Shaping a minibinder against a Terribacillus DUF1878 protein

A glycine lies near the end of one helix in our target, a DUF1878 domain-containing protein from Terribacillus. Having no side chain, it leaves the backbone open to approach, with hydrophobic residues on one side and a loop on the other. An 83-residue helical minibinder lies across this site. All structures and binding effects described here are computed estimates that experiments would have to confirm.

Target sequence: MEEEKKSTLSFHLHLIAETGVLDKYPFRKLLIERNINEEEYAAVLKMLQRLNRLYKEQKEEGLLDYTSLLLEFVGMMPEKLYYWDVLLALREEKQDDTYKGLVDELILLDMKNRY

Starting binder: MSRREREELKERARVPLKVLEYLIDVRGEDPEEALEAMADYVRSEENPEEFLELMREQIEEYPEEEREIALEGYELIKEEVGR

A model of the two together, with the target as the first chain:
């Protein structure tokens, strides 16, 4: 019974997702596609909030090297999520630009230092 | 150890292999320096041996095609920690 209800719910959610309603919410879409649970989501948000606070503080202090923030972002990402996909999804999230400044800097830094 | 503390430990146990791969494959940094940095991360844990066990355990959850490379990285970090 419980498993059958979860299976039906998952199917109905996929039907809704196929309509394209999530195109405006690429980060939410990514979380659903990667089957991210509530605890994993909370961990990602906690990390983002901390890194965003540090970013703003470092920027106000005139610091130019955000390497430690990037490494932490990469390392603390749940295994189901690829850090690059998350950066791109957050940059394009139309309804929430809270992390856009942080994300733009991390993308720029990652691209500058690629092998 | 509380349930919250155990989950946070599991989260930190993902860091060394992911950052090692990033530093070597994406940034192109010197593998020996990247290994030493990740070994230092492991050594900084309250119980490095338990941390290494968690790192090894989590490789089971990796995609099958990535497990061999992950195991190689794990063994290199473990060896560096023991120096």
């Amino acid at each position: 019974m419980e498993e059958e209800k979860k299976s039906t719910l998952s199917f109905h959610l996929h039907l809704i997702a196929e309509t394209g309603v999530l195109d405006k919410y690429p980060f939410r879409k990514l979380l659903i596609e990667r089957n991210i649970n509530e605890e994993e989501y909370a961990a990602v948000l906690k990390m983002l909030q901390r890194l965003n606070r540090l970013y703003k503080e470092q920027k106000e202090e005139g610091l130019l090297d955000y390497t430690s923030l990037l490494l932490e972002f990469v390392g603390m990402m749940p295994e189901k999520l690829y850090y690059w996909d998350v950066l791109l999804a957050l940059r394009e999230e139309k309804q929430d630009d809270t992390y856009k400044g942080l994300v733009d800097e991390l993308i720029l830094l990652d691209m500058k230092n690629r092998y | 150890m509380s349930r919250r503390e155990r989950e946070e430990l599991k989260e930190r146990a993902r860091v060394p292999l992911k950052v090692l791969e990033y530093l070597i494959d994406v940034r192109g940094e010197d593998p020996e320096e990247a290994l030493e940095a990740m070994a230092d991360y492991v050594r900084s844990e309250e119980n490095p041996e338990e941390f290494l066990e968690l790192m090894r355990e989590q490789i089971e959850e990796y995609p099958e095609e990535e497990r061999e490379i992950a195991l190689e990285g794990y063994e290199l970090i473990k060896e560096e920690v023991g120096r």

The binder begins with its first helix against the target. Its Glu8 forms a salt bridge with target Lys46, Val15 covers the glycine, Gly75, and Lys18 reaches the target's loop. Farther along, binder Tyr22 rests on a hydrophobic patch, while Val26 and Arg27 meet the target's C-terminal end. Each variant is made from, and compared with, the best design so far, which we call the working design.

We begin with K18Y and R27T. Binder Lys18 hydrogen-bonds to the backbone of target Met77, and Arg27 leans on target Asn113. Predicted binding with this pair worsens sharply. The variant cannot be placed reliably on the target, so there are no new contacts to read. Losing the lysine's hydrogen bond may matter, but either mutation could be responsible.

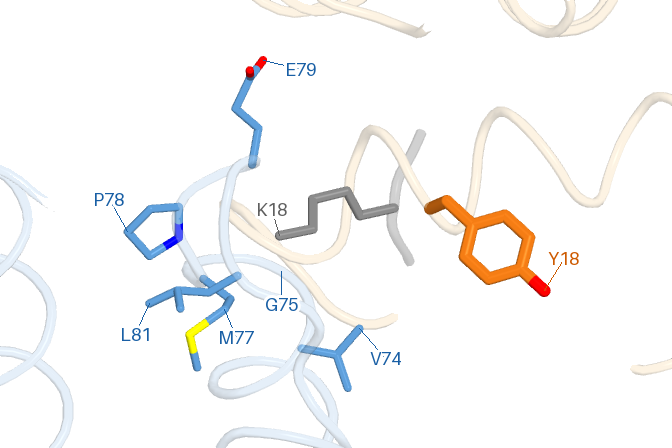
K18Y overlaid on the earlier design's pose near target Met77, Pro78 and Leu81, with the old side chain gray, the new one orange and target residues blue. In every panel, a dashed line is a polar contact in that particular model; a bond that most other predictions lack is treated as absent in the text.

The next variant combines E11N and K18R. Binder Glu11 only grazes target Ala43 and Met76, while Lys18 has its bond to Met77. The predicted outcome, set against the working design, is a gain. Arg18 lies against target Gly75 and hydrogen-bonds to the backbone of Met77, Pro78 and Leu81. Asn11 stays marginal, but binder Arg14 now meets target Pro78 and forms a salt bridge with Glu79. Arginine's branched tip can donate to several carbonyls at once, which plausibly suits this loop, although the two mutations are not separated. Both are carried forward.

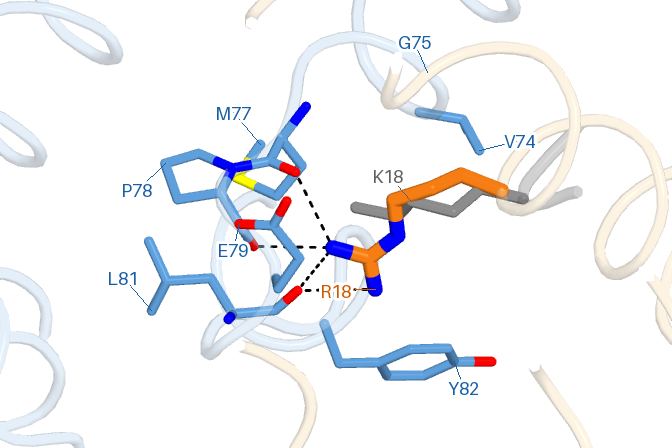
K18R beside target Gly75, Met77, Pro78 and Leu81.

V15Y replaces the binder valine that sits against target Gly75 and Met76. For this binder, the mutation is predicted to help binding greatly, and it joins the working design. Tyr15 still covers Gly75, and the backbones of the two residues now share a hydrogen bond. That bond does not involve the tyrosine hydroxyl. A flat ring may fit well over the glycine and let the helices settle together.

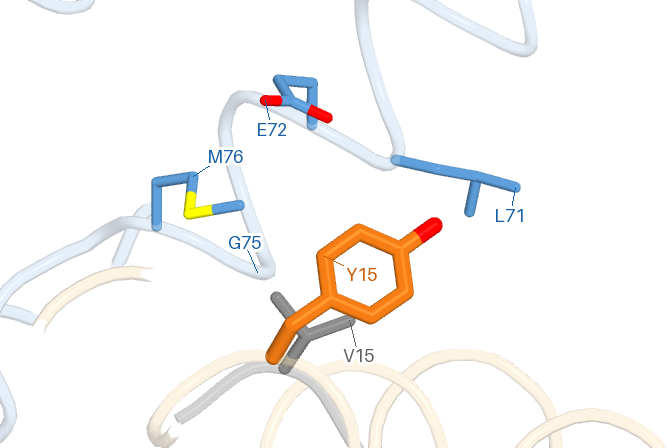
V15Y with target Leu71, Glu72, Gly75 and Met76.

Now consider R12V with R18D. Binder Arg12 just brushes target Met76, whereas Arg18 contacts Val74 and Gly75 and bonds to the loop backbone. With these mutations, modelled binding appears greatly diminished. No dependable bound arrangement emerges. The likelier cause is the short, negative aspartate, which cannot donate hydrogen bonds to carbonyls, though R12V may contribute.

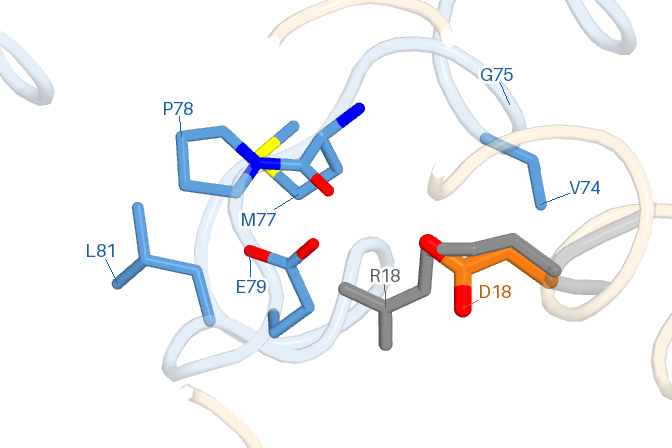
R18D superimposed on the earlier design's pose, with target Gly75, Met77, Pro78 and Leu81.

Y15R exchanges the binder tyrosine that covers target Gly75 and bonds to its backbone. This variant is expected to bind far more weakly than the working design. Arg15 still touches Gly75 and gains a salt bridge to target Glu72, and binder Asn11 settles against Met76, but the backbone hydrogen bond is gone. A flexible charged chain seems a poor substitute for the ring's fit, even when it finds a partner.

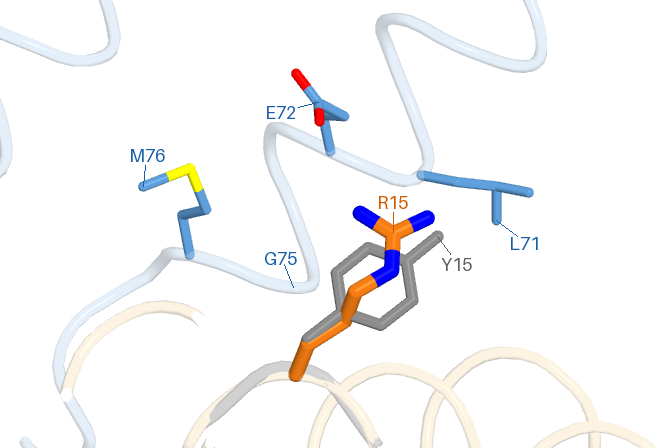
Y15R near target Glu72 and Gly75.

N11M and Y41R alter two binder residues at the fringe of the interface. Asn11 lightly touches target Ala43, Gly75 and Met76, and Tyr41, on the second helix, skims Met76. Computed binding with the pair worsens. Yet Met11 now packs against Met76, Arg41 forms a salt bridge with target Glu72, and binder Tyr15 gains contact with Leu71 and Glu72. These added contacts do not explain the loss.

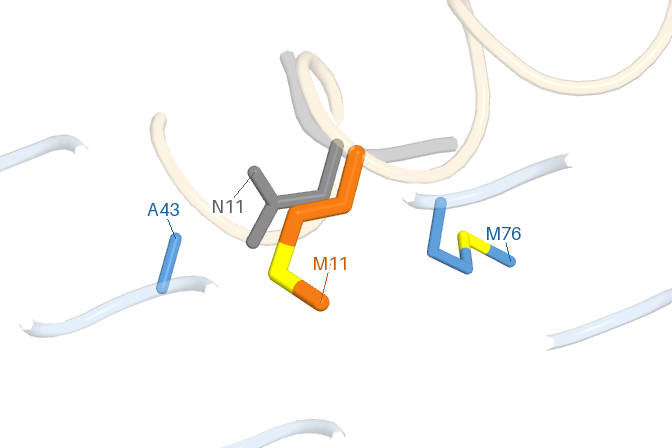
N11M beside target Ala43 and Met76.

R18E changes only the binder arginine that rests on target Val74 and Gly75 and bonds to the loop backbone. Relative to the working design, the predicted outcome is a large loss. The variant has no well-defined position on the target. Here the effect belongs to position 18 alone, probably because glutamate offers negatively charged oxygens to backbone carbonyls that need a hydrogen-bond donor.

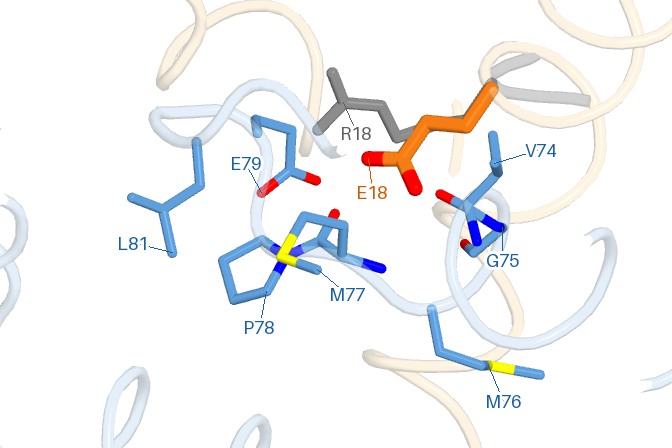
R18E laid over the earlier design's pose, near target Met77, Pro78, Glu79 and Leu81.

Next come V26I and Q58R. Binder Val26 shares a backbone hydrogen bond with target Tyr115, and Gln58, on the third helix, scarcely reaches target Glu79. For this binder, the pair is predicted to help binding, and both mutations enter the working design. Ile26 keeps the same backbone bond, while Arg58 lies against Glu79 and forms a salt bridge with it. The new charge pair is the more visible explanation, but the larger isoleucine may also contribute.

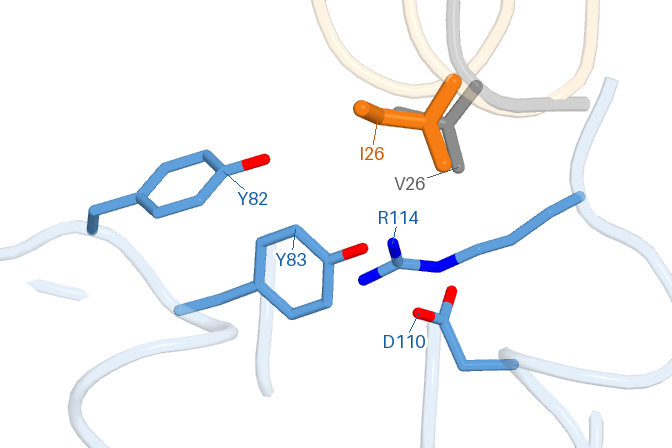
V26I with target Tyr82, Tyr83, Asp110 and Arg114.

Another variant pairs R18Y with Y62K. Binder Arg18 now touches target Gly75 and Glu79 as well as bonding to the loop backbone, and Tyr62, in a binder loop, also rests on Glu79. In their presence, modelled binding appears much diminished. Tyr18 contacts and hydrogen-bonds to Glu79 but loses the bonds to Met77, Pro78 and Leu81, and Lys62 hardly reaches Glu79. Binder Arg14, Val19 and Ile26 find new contacts, while the salt bridges of Glu8 and Arg14 and the backbone bond of Tyr15 disappear. Changes this widespread suggest that the whole helix shifts into a poorer fit.

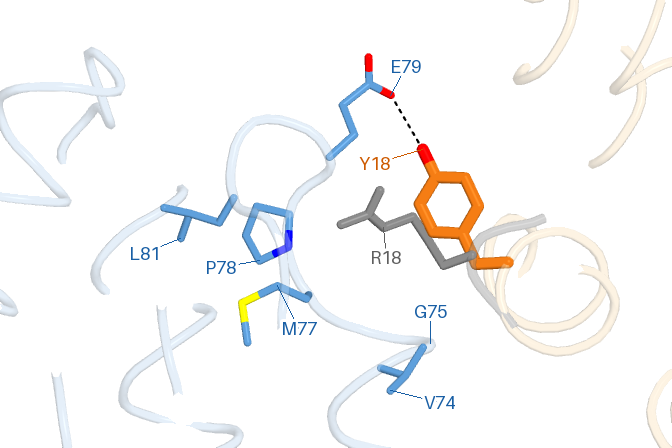
R18Y among target Gly75, Met77, Pro78, Glu79 and Leu81.

E8Q and E61K replace two binder glutamates. Glu8 pairs with target Lys46, and Glu61, on the third helix, touches target Glu79 while sitting near the like charge of Glu40. The variant is expected to bind about as well as the working design, and it is not adopted. Gln8 has no lasting target contact, and Lys61 still touches Glu79. Either both charge interactions matter little, or losing an attraction offsets relieving a repulsion.

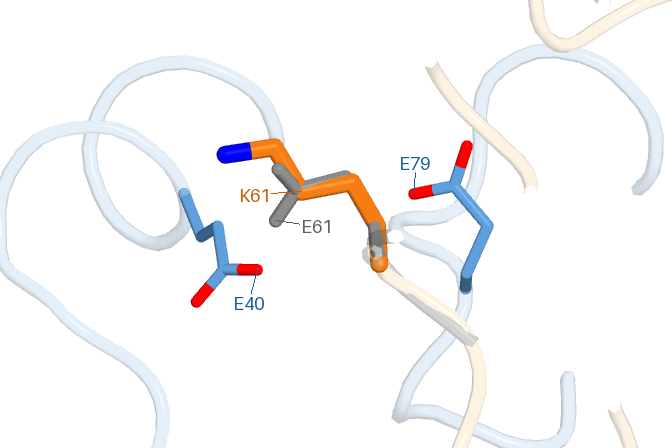
E61K with target Glu40 and Glu79.

V19M and Y22E lie farther along the binder's first helix. Val19 grazes target Leu71, Val74 and Gly75, while Tyr22 nestles against Leu70, Leu71, Val74 and Tyr83 and hydrogen-bonds to Asp110. Predicted binding with these mutations worsens severely, and no trustworthy complex results. Glutamate would put a charge on a hydrophobic patch next to an aspartate, a likely penalty, although the methionine's share is unknown.

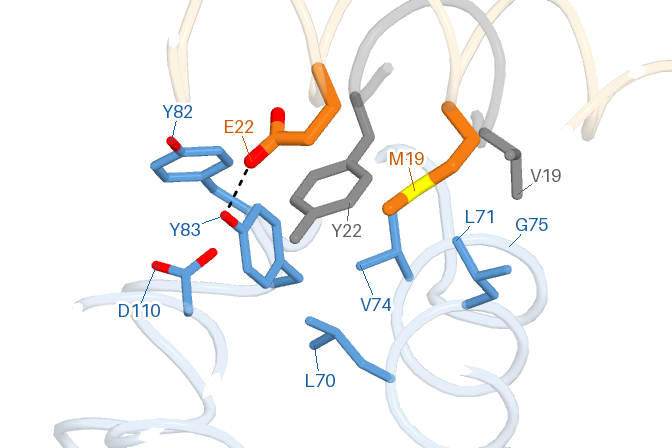
Y22E and V19M with target Leu70, Leu71, Val74, Tyr83 and Asp110.

E8Y with R18E changes the binder's partners for target Lys46 and the loop backbone, respectively. The computed outcome against the working design is a heavy loss. The binder's placement is too uncertain to assign contacts. Since R18E alone has a similar effect on an earlier design, it could account for this result, which tells us little about Tyr8.

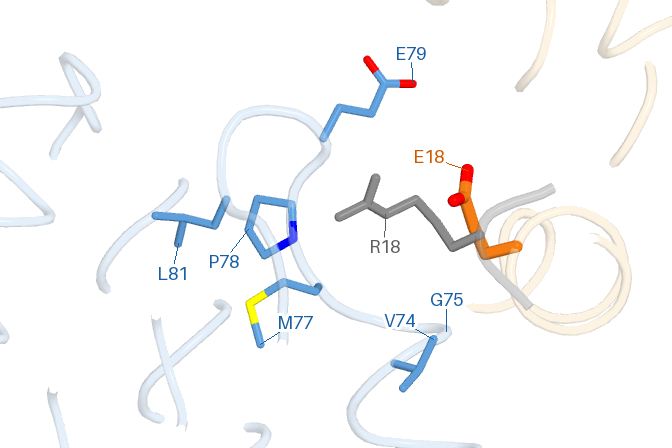
R18E beside target Met77, Pro78, Glu79 and Leu81.

R18D now comes with E66D. Binder Arg18 bonds to the target loop, while Glu66, on the fourth helix, makes only glancing contact with target Glu79. For this binder, the combination is predicted to hinder binding greatly. Again no reliable complex emerges. Shortening a peripheral glutamate is a mild change, so suspicion falls on the acid at position 18.

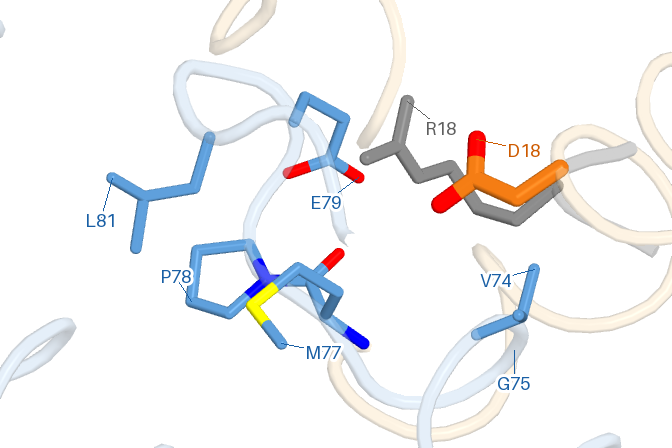
R18D placed on the earlier design's pose, with target Met77, Pro78, Glu79 and Leu81.

E61S replaces just the binder glutamate that touches target Glu79 and lies near Glu40. In its presence, modelled binding appears essentially unaffected, and the working design keeps Glu61. Ser61 maintains the Glu79 contact, and binder Tyr15 picks up contact with target Glu72. Together with the E61K variant, this suggests that the nearby like charge costs little.

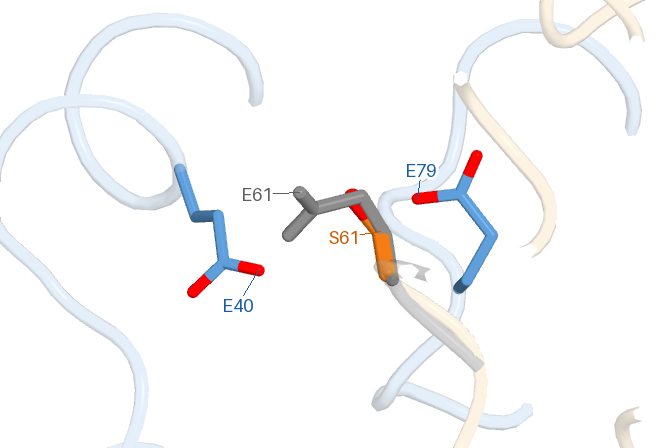
E61S near target Glu40 and Glu79.

R18Y and I26W change the binder residues that bond to the backbone of the target loop and of Tyr115, respectively. This variant is expected to show far weaker binding than the working design. Its position on the target cannot be established. Tryptophan may be too bulky, but every variant carrying Tyr18 fares badly, consistent with a hydroxyl being unable to replace arginine's spread of donors. Tyr18 is never tested alone, however.

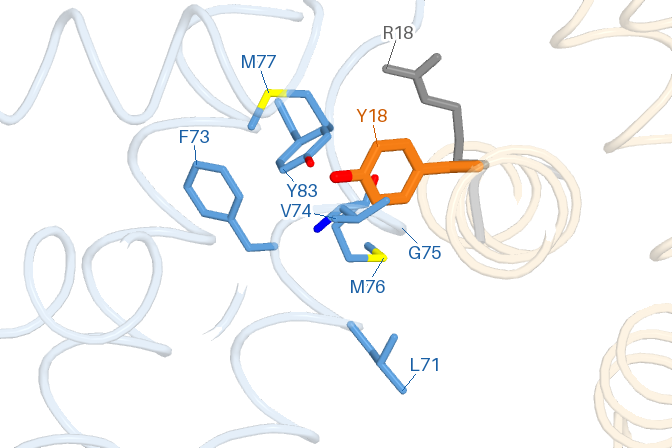
R18Y overlaid on the earlier design's pose, with target Leu71, Val74, Gly75, Met77 and Tyr83.

R14W replaces the binder arginine that lies along target Pro78 and forms a salt bridge with Glu79. Predicted binding with R14W worsens greatly. Trp14 touches Glu79 but cannot pair with its charge. Binder Arg18 trades its bonds to Met77 and Pro78 for the Glu79 backbone, and Arg58 loses its salt bridge, though Arg12 gains contact with target Met76. The bulky ring appears to disturb how its neighbours hold the loop.

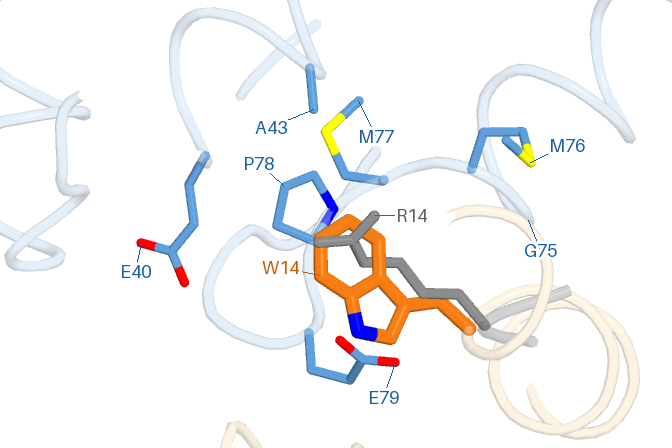
R14W with target Met76, Met77, Pro78 and Glu79.

The best design overall carries E11N, V15Y, K18R, V26I and Q58R. It is predicted to bind far better than the starting binder, and its interface is modelled with confidence.

Final binder: MSRREREELKNRARYPLRVLEYLIDIRGEDPEEALEAMADYVRSEENPEEFLELMRERIEEYPEEEREIALEGYELIKEEVGR

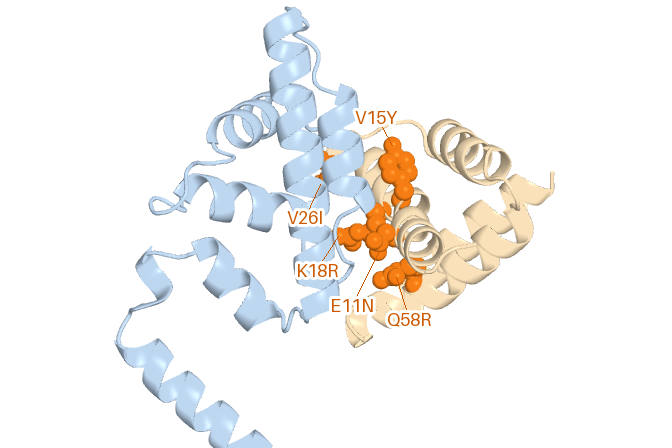
The final complex, with the target pale blue, the binder pale orange and the side chains that differ from the start as orange spheres.

Against this target, the predictions favor a helix that fits closely over Gly75 and brings hydrogen-bond donors and positive charge to the following loop. That means arginine at binder position 18 for the backbone of Met77, Pro78 and Leu81, tyrosine at 15 over the glycine, and arginine at 14 for Glu79. On the less certain evidence of paired mutations, they also favor arginine at 58 beside Glu79, tyrosine at 22 between the hydrophobic patch and Asp110, and isoleucine or valine at 26, whose backbone meets Tyr115. Binder position 61, and perhaps 8, has room for variation. The predictions argue against acids or tyrosine at 18, tryptophan at 14, arginine at 15 and probably an acid at 22, and they suggest that a new salt bridge is worth little if it costs the fit against the target's backbone.